# Reshaping a minibinder against an Enterococcus oxidase-like protein

The surface this binder covers is mostly β-sheet, a mix of aromatic, small and polar side chains bordered by loops and short stretches of helix. It belongs to a putative pyridoxamine 5'-phosphate oxidase domain-containing protein from Enterococcus.

The target sequence: MDKDIEALLKRADTFTLTTIDSRGFPHVIAVSKPLERSGFHYFKFYINMDGKTAENIKKNRAGSLFCVDSAKHESLALKGYFFLEEIEGYEALTAKLNDFQQQLEYHHPVLAVFETLSVKHYKDNQTEIIDG

The starting binder, a helical protein of 78 residues: SEKEKFALIALLAAVAAFTMDDPKMLNAMFDLLAKLQNGGDVQEILAALKKIVEDNPSSFSEAIQELVKDYEDFMKSQ

Folding the sequences together gives this model.
């Protein structure tokens, strides 16, 4: 089970970040792989401070992550909290950016740090809940 | 456009996440996502999503139905 989750996290090219806007509605973005993660407990994503996602995080840290292997009908939905972290050691971090991320030219790049509270893992038409 | 495709990926993934406890709906979302990721037409996939949500009103919260409608309106304004 844990090996399957690690394999999915490694395979997924795109992660979906969901944050809560001031009206309580979800705001969703698709981002590349996290620049850093620790298993399924902790993720750092490269985002734009000037965007709606960062605005939402400043007001309400609650959020979720989602990644999927649609061909295998396997997915991972994580609930937890975001916080924003300023980039220190920018040269080392920018060396980790893929070609797409380098082309984004964000005005104020930051890290959205996600701390996982719970995980739903869908595989073989079954959902398993894992508290984190 | 690529912006439209990325926004639709995010929408499908959001809807999928909300249907994690409903395998029929979740698998339907996965099929649409796979089509989109394999170069499927954005407008056809959006229409299919809209139909699934409209045909299954008890399976989708009002917030999800509003999100789909907002994306549809965004696409029409392009």
């Amino acid at each position: 089970m844990d090996k399957d989750i690690e394999a999915l996290l490694k395979r997924a090219d795109t992660f979906t970040l969901t944050t809560i806007d001031s009206r309580g509605f979800p705001h969703v973005i698709a981002v590349s792989k996290p620049l850093e993660r620790s298993g399924f407990h902790y993720f750092k994503f490269y985002i734009n401070m000037d965007g709606k996602t960062a605005e939402n995080i400043k007001k309400n840290r609650a959020g979720s992550l989602f990644c999927v292997d649609s061909a295998k009908h396997e997915s991972l939905a994580l609930k937890g909290y975001f916080f924003l972290e300023e980039i220190e050691g920018y040269e080392a971090l920018t060396a980790k950016l893929n070609d797409f991320q380098q082309q984004l030219e964000y005005h104020h790049p930051v890290l959205a740090v996600f701390e996982t509270l719970s995980v739903k893992h869908y595989k073989d038409n079954q959902t398993e809940i894992i508290d984190g | 456009s690529e912006k439209e495709k990325f926004a639709l990926i995010a929408l499908l993934a959001a809807v999928a996440a909300f249907t994690m406890d409903d395998p029929k709906m979740l698998n339907a979302m996965f099929d649409l996502l796979a089509k989109l990721q394999n170069g499927g037409d954005v407008q056809e996939i959006l229409a299919a999503l809209k139909k699934i949500v409209e045909d299954n009103p008890s399976s989708f919260s009002e917030a999800i139905q509003e999100l789909v409608k907002d994306y549809e309106d965004f696409m029409k304004s392009q």

All structures and outcomes here come from computation, not from measurement. Each mutant is built on and compared with the template, meaning the best design up to that point. Swaps always refer to the binder.

## N27M

Binder N27, in helix 2, hydrogen-bonds to target H73, Y122 and N125. Would N27M be expected to raise or lower binding?

Lower it, most likely. The mutant cannot be placed on the target with confidence. Methionine lacks asparagine's amide, so it probably leaves these polar partners unsatisfied. The template stays.

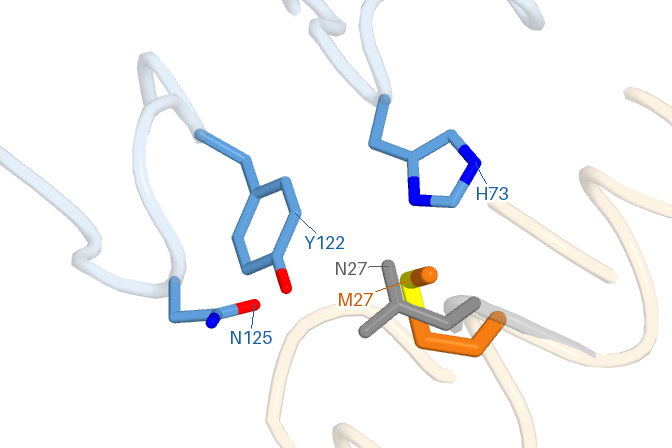
N27M beside target H73, Y122 and N125, with the old side chain gray, the new one orange and the target's residues blue. Dashes in these pictures mark polar contacts in a single prediction; the text follows the consensus of the predictions, so the two can differ.

## A14G

Binder A14, in helix 1, rests against target V28. Does A14G give the target a stronger predicted partner?

Yes, a stronger one. G14 only grazes target T16 and V28. Glycine usually destabilizes a helix, but losing the methyl group may let this one settle more comfortably on the sheet. A14G joins the template.

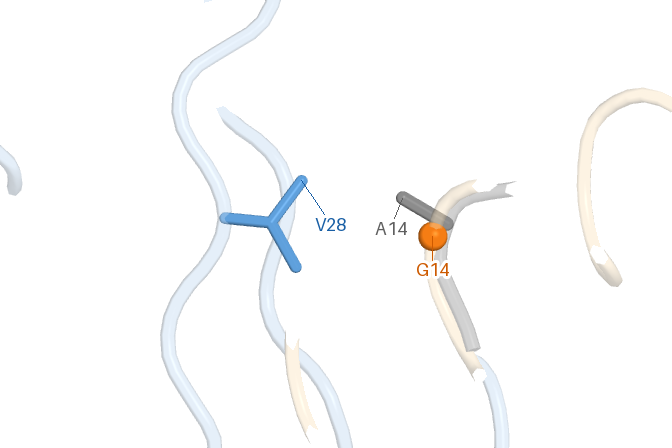
A14G shown with target V28.

## F6M

In this template, binder F6 in helix 1 leans on target F100. Is the F6M mutant predicted to bind less well?

No, it is predicted to bind better. M6 keeps F100 and also reaches target T14, A30 and V31, while binder E2 gains contact with target F100 and binder I9 with target A30. A flexible hydrophobic chain probably fits this space better than a rigid ring. F6M is carried forward.

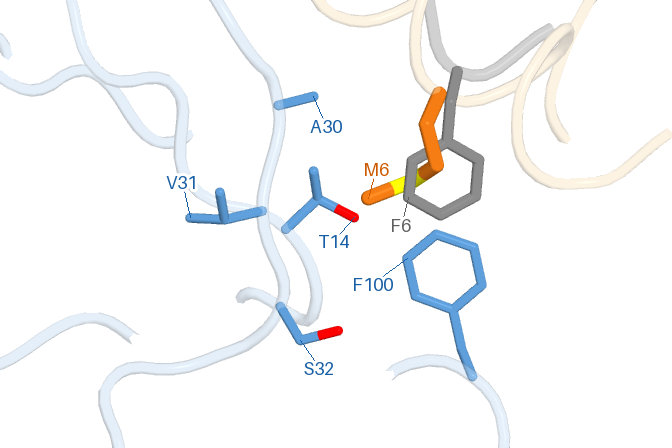
F6M among target T14, A30, V31, S32 and F100.

## E2Q

Binder E2, at the start of helix 1, touches target F100. True or false: the E2Q mutant and the template bind about equally in the model?

False; the mutant is predicted to bind better. Q2 touches the same ring, so the contacts do not explain the gain, though a neutral amide may be easier to hold against an aromatic surface than a charge. E2Q is kept.

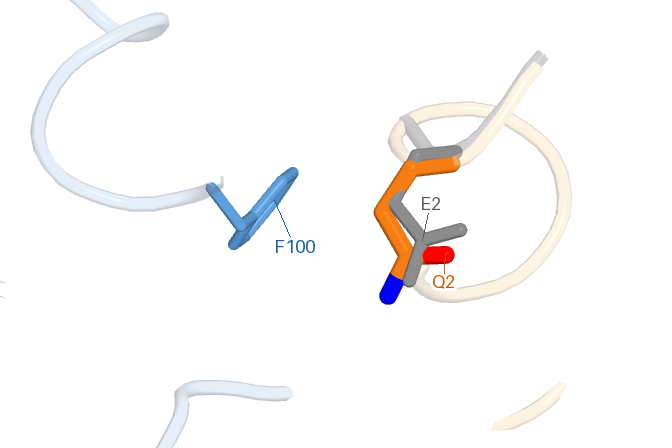
E2Q next to target F100.

## E66Q

Binder E66, in helix 4, forms a salt bridge with target R23 and lies against target F25. Does E66Q improve the predicted affinity?

No, predicted affinity is poorer. Q66 keeps F25 but loses the salt bridge, and binder D70 pairs with the arginine instead. Farther away, binder Q2 loses target F100, and binder M6 loses target T14 and V31. The substitute pairing may shift the whole binder. E66 stays.

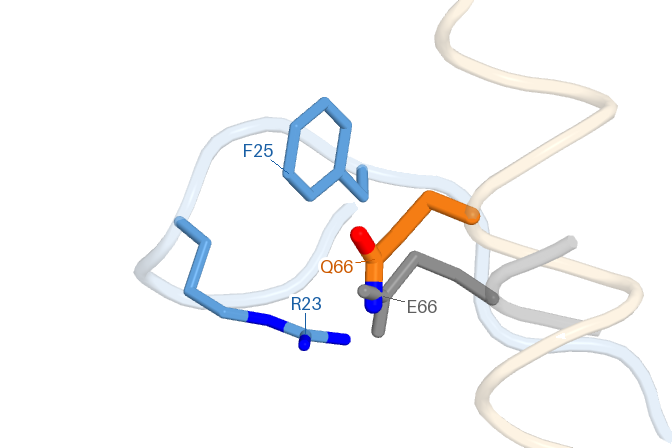
E66Q with target R23 and F25.

## K3M

Binder K3, in helix 1, lies along target F100 and L104. Should K3M raise or lower predicted binding?

Neither; it would likely leave binding unchanged. M3 touches F100 but no longer L104. Lysine's carbon chain presumably supplies enough nonpolar surface already, and the template keeps it.

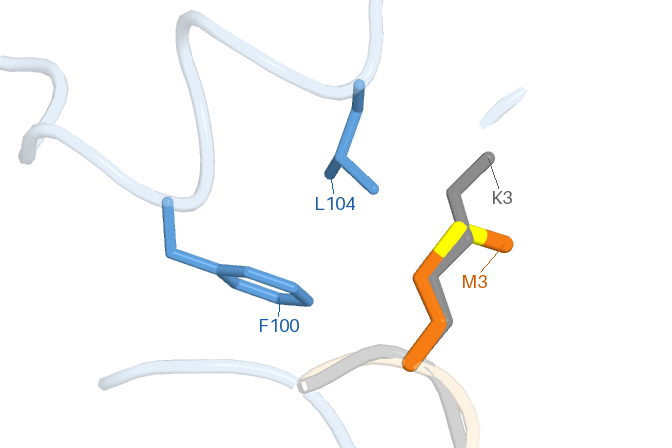
K3M near target F100 and L104.

## E66L

E66L puts a hydrophobic residue where the binder's glutamate meets target R23 and F25. Does the model make this a stronger partner?

No, a weaker one. L66 still touches F25, but the salt bridge goes, as do the contacts of binder E62 with target F25 and binder A63 with target P26. Both a polar and a nonpolar neutral replacement fall short, which suggests that the negative charge matters. The swap is dropped.

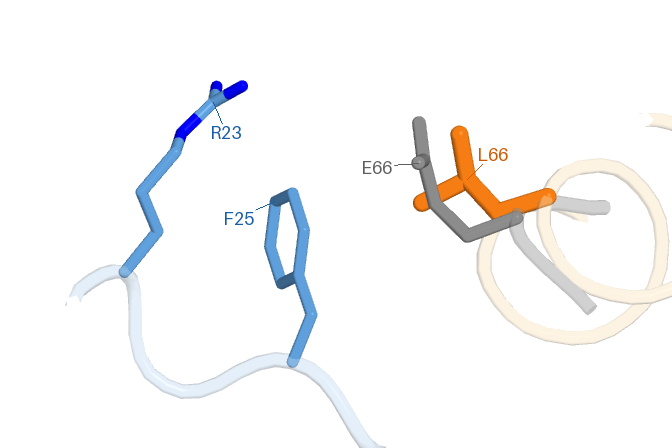
E66L with target R23 and F25.

## M6V+F30V

Binder M6 meets target T14, A30, V31 and F100, while binder F30, in helix 2, covers target V68, S70, H73, S75 and Y122. Is M6V+F30V expected to bind less well than the template?

Yes, far less well, and no reliable bound arrangement emerges. Valine is smaller than either residue and may leave gaps in both patches, but the loss cannot be assigned to one swap. Neither is kept.

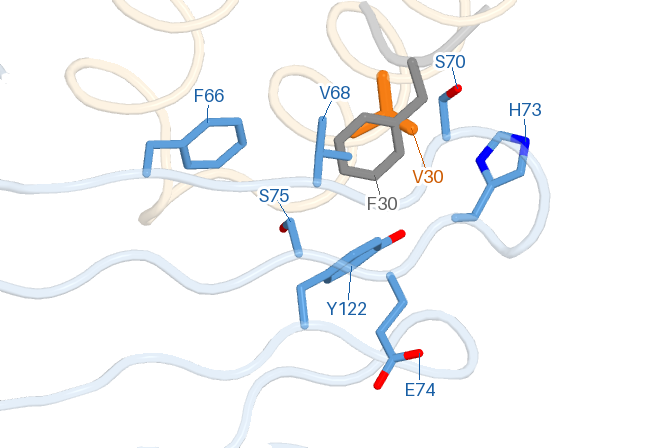
The F30V swap amid target F66, V68, S70, H73, E74, S75 and Y122.

## A34G

Binder A34, in helix 2, just brushes target S70. Is it true that the A34G mutant and the template should bind about equally?

True, about equally in the model. G34 remains in marginal contact with S70, so the methyl group seems to contribute little. The template is unchanged.

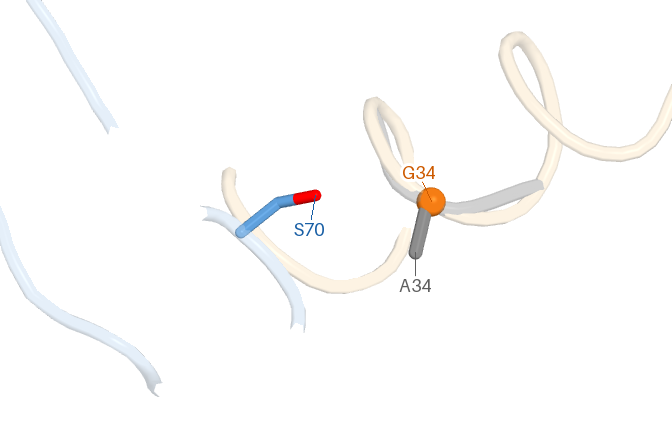
A34G beside target S70.

## Q37S

Binder Q37, farther along helix 2, hydrogen-bonds to target S70. Does Q37S give better computed affinity?

No, computed affinity is about equal. The shorter serine has no lasting contact with the target. A hydrogen bond at the rim may be worth little, because water can replace it. Q37 remains.

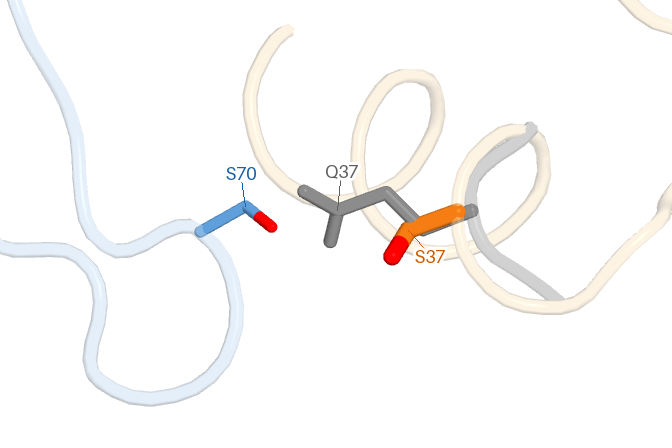
Q37S beside target S70.

## L33T

Binder L33, in helix 2, has only glancing contact with target V68 and S70. Which way would L33T be expected to move binding?

Down, most likely. T33 sits against S70, but binder A63 loses target P26. Leucine may support the binder's own helical bundle, a job less suited to a short, β-branched residue. L33 stays.

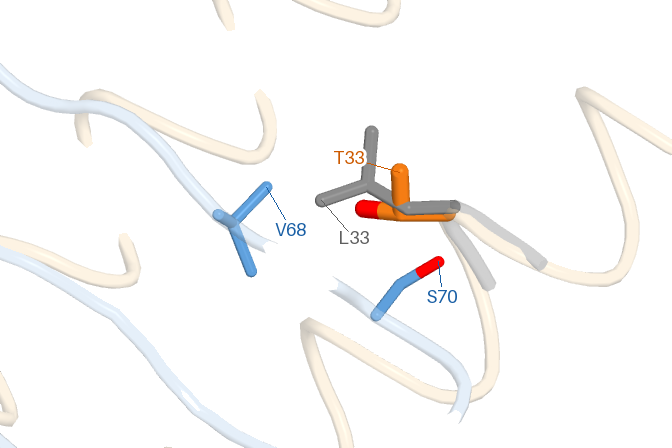
L33T with target V68 and S70.

## A16N+Q37S

Binder A16, in helix 1, rests on target F66, and binder Q37 hydrogen-bonds to target S70. Does A16N+Q37S offer the target a stronger predicted partner?

No, an equivalent one. N16 only skims F66, S37 has no stable partner, and binder M20 loses target A77. Since Q37S alone also makes no clear difference, asparagine appears tolerable at position 16. Neither swap is adopted.

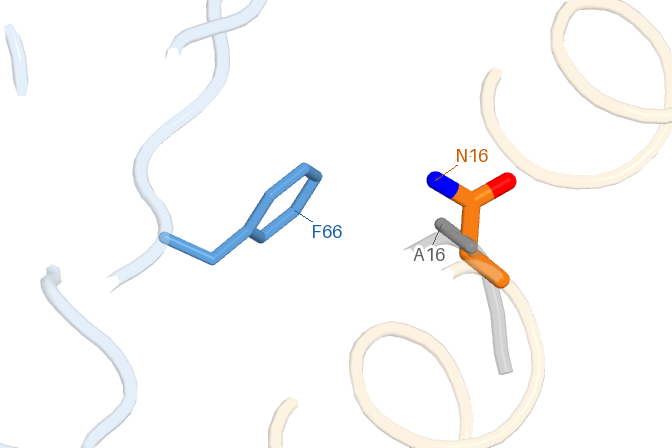
The A16N swap next to target F66.

## I9A+F30W

Binder I9, in helix 1, contacts target A30, and binder F30 covers target V68, S70, H73, S75 and Y122. Does I9A+F30W bind less well in the model?

Yes, much less well, with no trustworthy placement on the target. Alanine may leave a hollow, or tryptophan may crowd its patch; the paired swaps cannot tell these apart. The template stands.

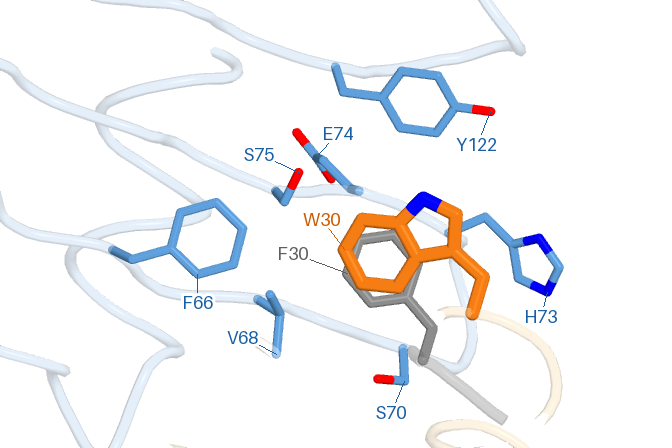
The F30W swap amid target F66, V68, S70, H73, E74, S75 and Y122.

## L33V

L33V keeps a hydrophobic residue where the binder's leucine grazes target V68 and S70. True or false: predicted binding stays about the same?

False; it is far worse. V33 touches S70, while binder I9 loses target A30. Like threonine, valine is short, β-branched and less favorable in a helix, which again points to a structural role for leucine. The contacts do not explain why the loss is larger. L33 is retained.

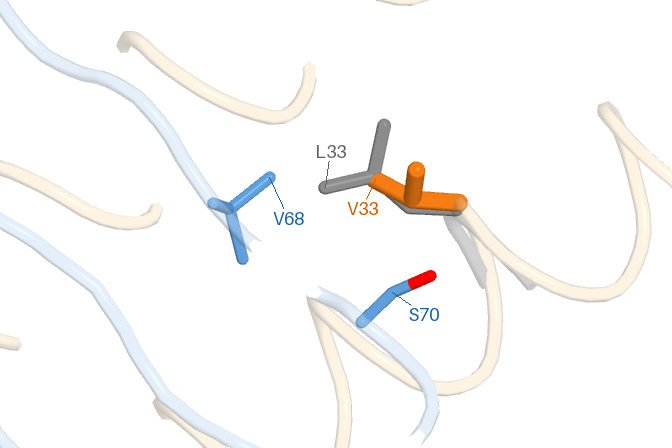
L33V with target V68 and S70.

## Q65E

Binder Q65, in helix 4, has no persistent contact with the target. Does Q65E bring better predicted affinity?

No, about equal affinity is predicted. E65 finds no partner either, so the added charge probably sits too far away to matter. Q65 stays.

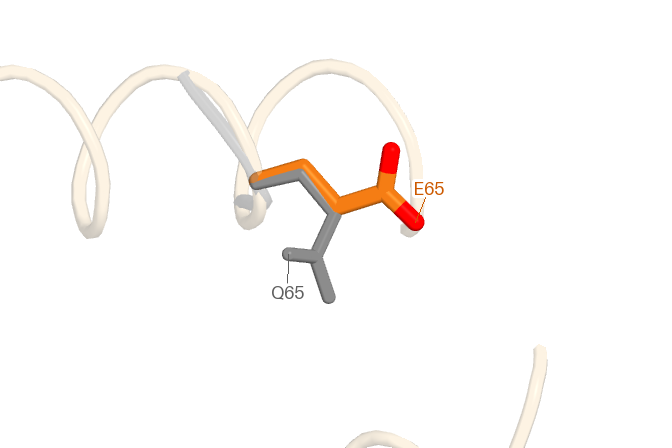
Q65E, with no target residue near enough to be drawn.

## L26M+F30I

In helix 2, binder L26 touches target Y122, and binder F30 covers target V68, S70, H73, S75 and Y122. Would L26M+F30I be expected to raise or lower binding?

Raise it, most likely. M26 reaches target F66 as well as Y122, and I30 keeps the old ring's partners except S75. Binder N27 gives up its hydrogen bond to target H73. These neighbors, a helical turn apart, may fill the surface better together, though neither can be credited alone. Both enter the template.

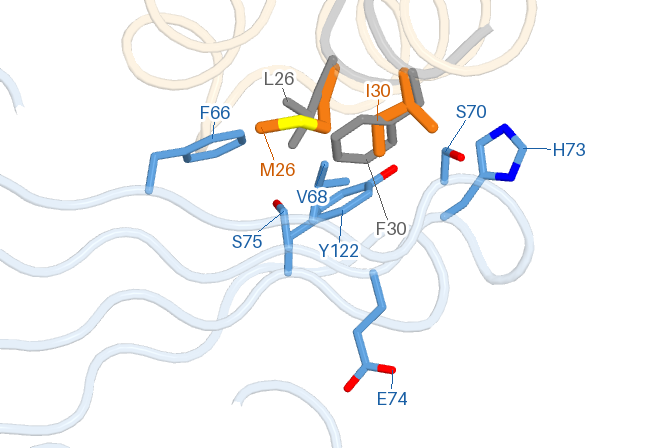
L26M+F30I against target F66, V68, S70, H73, E74, S75 and Y122.

## E62P

Binder E62, in helix 4, lightly touches target F25. Is the E62P mutant a stronger partner in the model?

No, a far weaker one. P62 makes no steady contact, binder Q2 loses target F100, and binder M6 loses target T14 and A30. Proline restricts the backbone and cannot donate a helical hydrogen bond, so it may distort helix 4 and unseat helix 1. The swap is discarded.

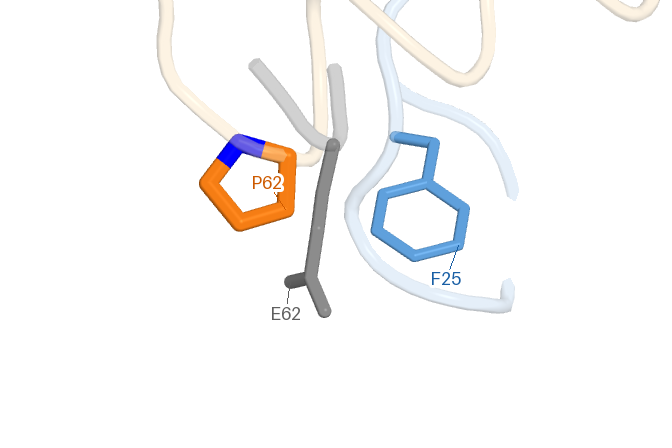
E62P near target F25.

## A17E+E62P

Binder A17, in helix 1, rests on target F66, and binder E62 grazes target F25. Is A17E+E62P predicted to bind less well than the template?

Yes, less well, though the drop is smaller than for E62P alone. E17 keeps F66 and adds hydrogen bonds to target T18 and S64. P62 again has no stable partner, and binder M6 loses target T14. The new bonds may offset some of the proline's cost, but A17E by itself is untested. Neither swap is kept.

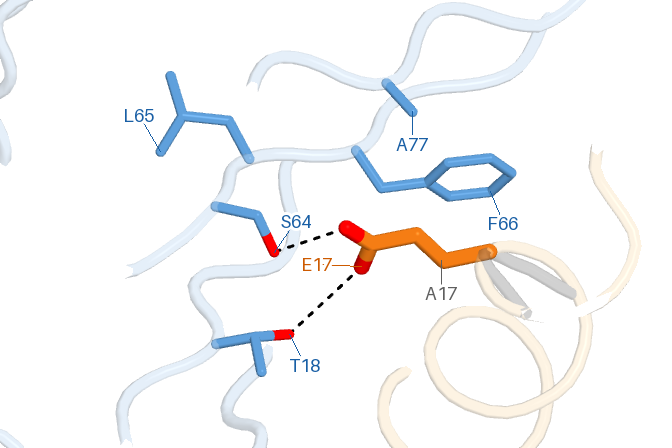
The A17E swap among target T18, S64, L65, F66 and A77.

## A10R

Binder A10, in helix 1, sits against target V28, I29 and A30. True or false: the A10R mutant and the template are expected to bind about equally?

False; the mutant is predicted to bind far worse, and the model finds no convincing complex. A long, charged arginine probably cannot fit where the helix lies so close to a nonpolar strand. A10 stays.

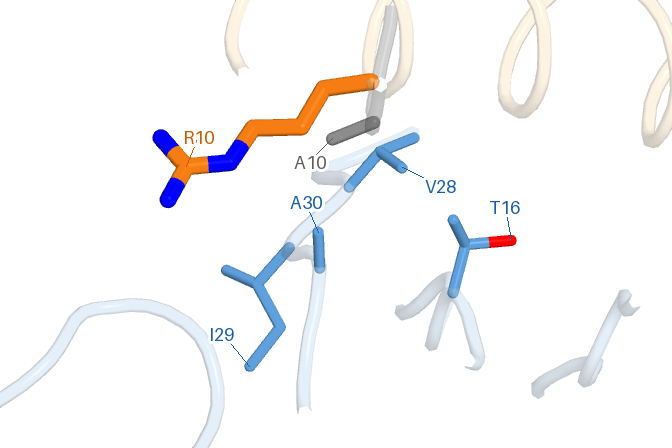
A10R facing target T16, V28, I29 and A30.

## What this target wants

The best design carries E2Q+F6M+A14G+L26M+F30I. It is predicted to bind far better than the starting binder, with a confidently modelled interface.

Its sequence: SQKEKMALIALLAGVAAFTMDDPKMMNAMIDLLAKLQNGGDVQEILAALKKIVEDNPSSFSEAIQELVKDYEDFMKSQ

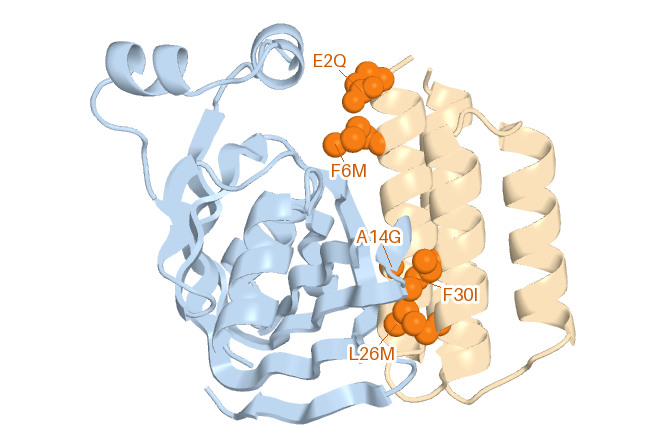
The final complex, with the target pale blue, the binder pale orange and the side chains that differ from the start as orange spheres.

Along helix 1, the predictions favor small residues against the sheet: binder A10 and G14 near target V28, with binder A13 and A17 on target F66. They prefer flexible methionine at position 6, between target A30 and F100, and neutral glutamine at position 2.

Around target F66, V68 and Y122, they favor the hydrophobic pair of binder M26 and I30, with N27 hydrogen-bonding to target Y122 and N125. In the loop, binder M20 contacts target F66 and Y122, and binder D21 pairs with target K120, though neither is tested by a swap. On helix 4, the predictions favor a negative charge at binder position 66, opposite target R23.

They argue against arginine at binder position 10, methionine at 27, short β-branched residues at 33, proline at 62, and the pairs M6V+F30V and I9A+F30W. The swaps tried at binder positions 3, 16, 34, 37 and 65 make little predicted difference.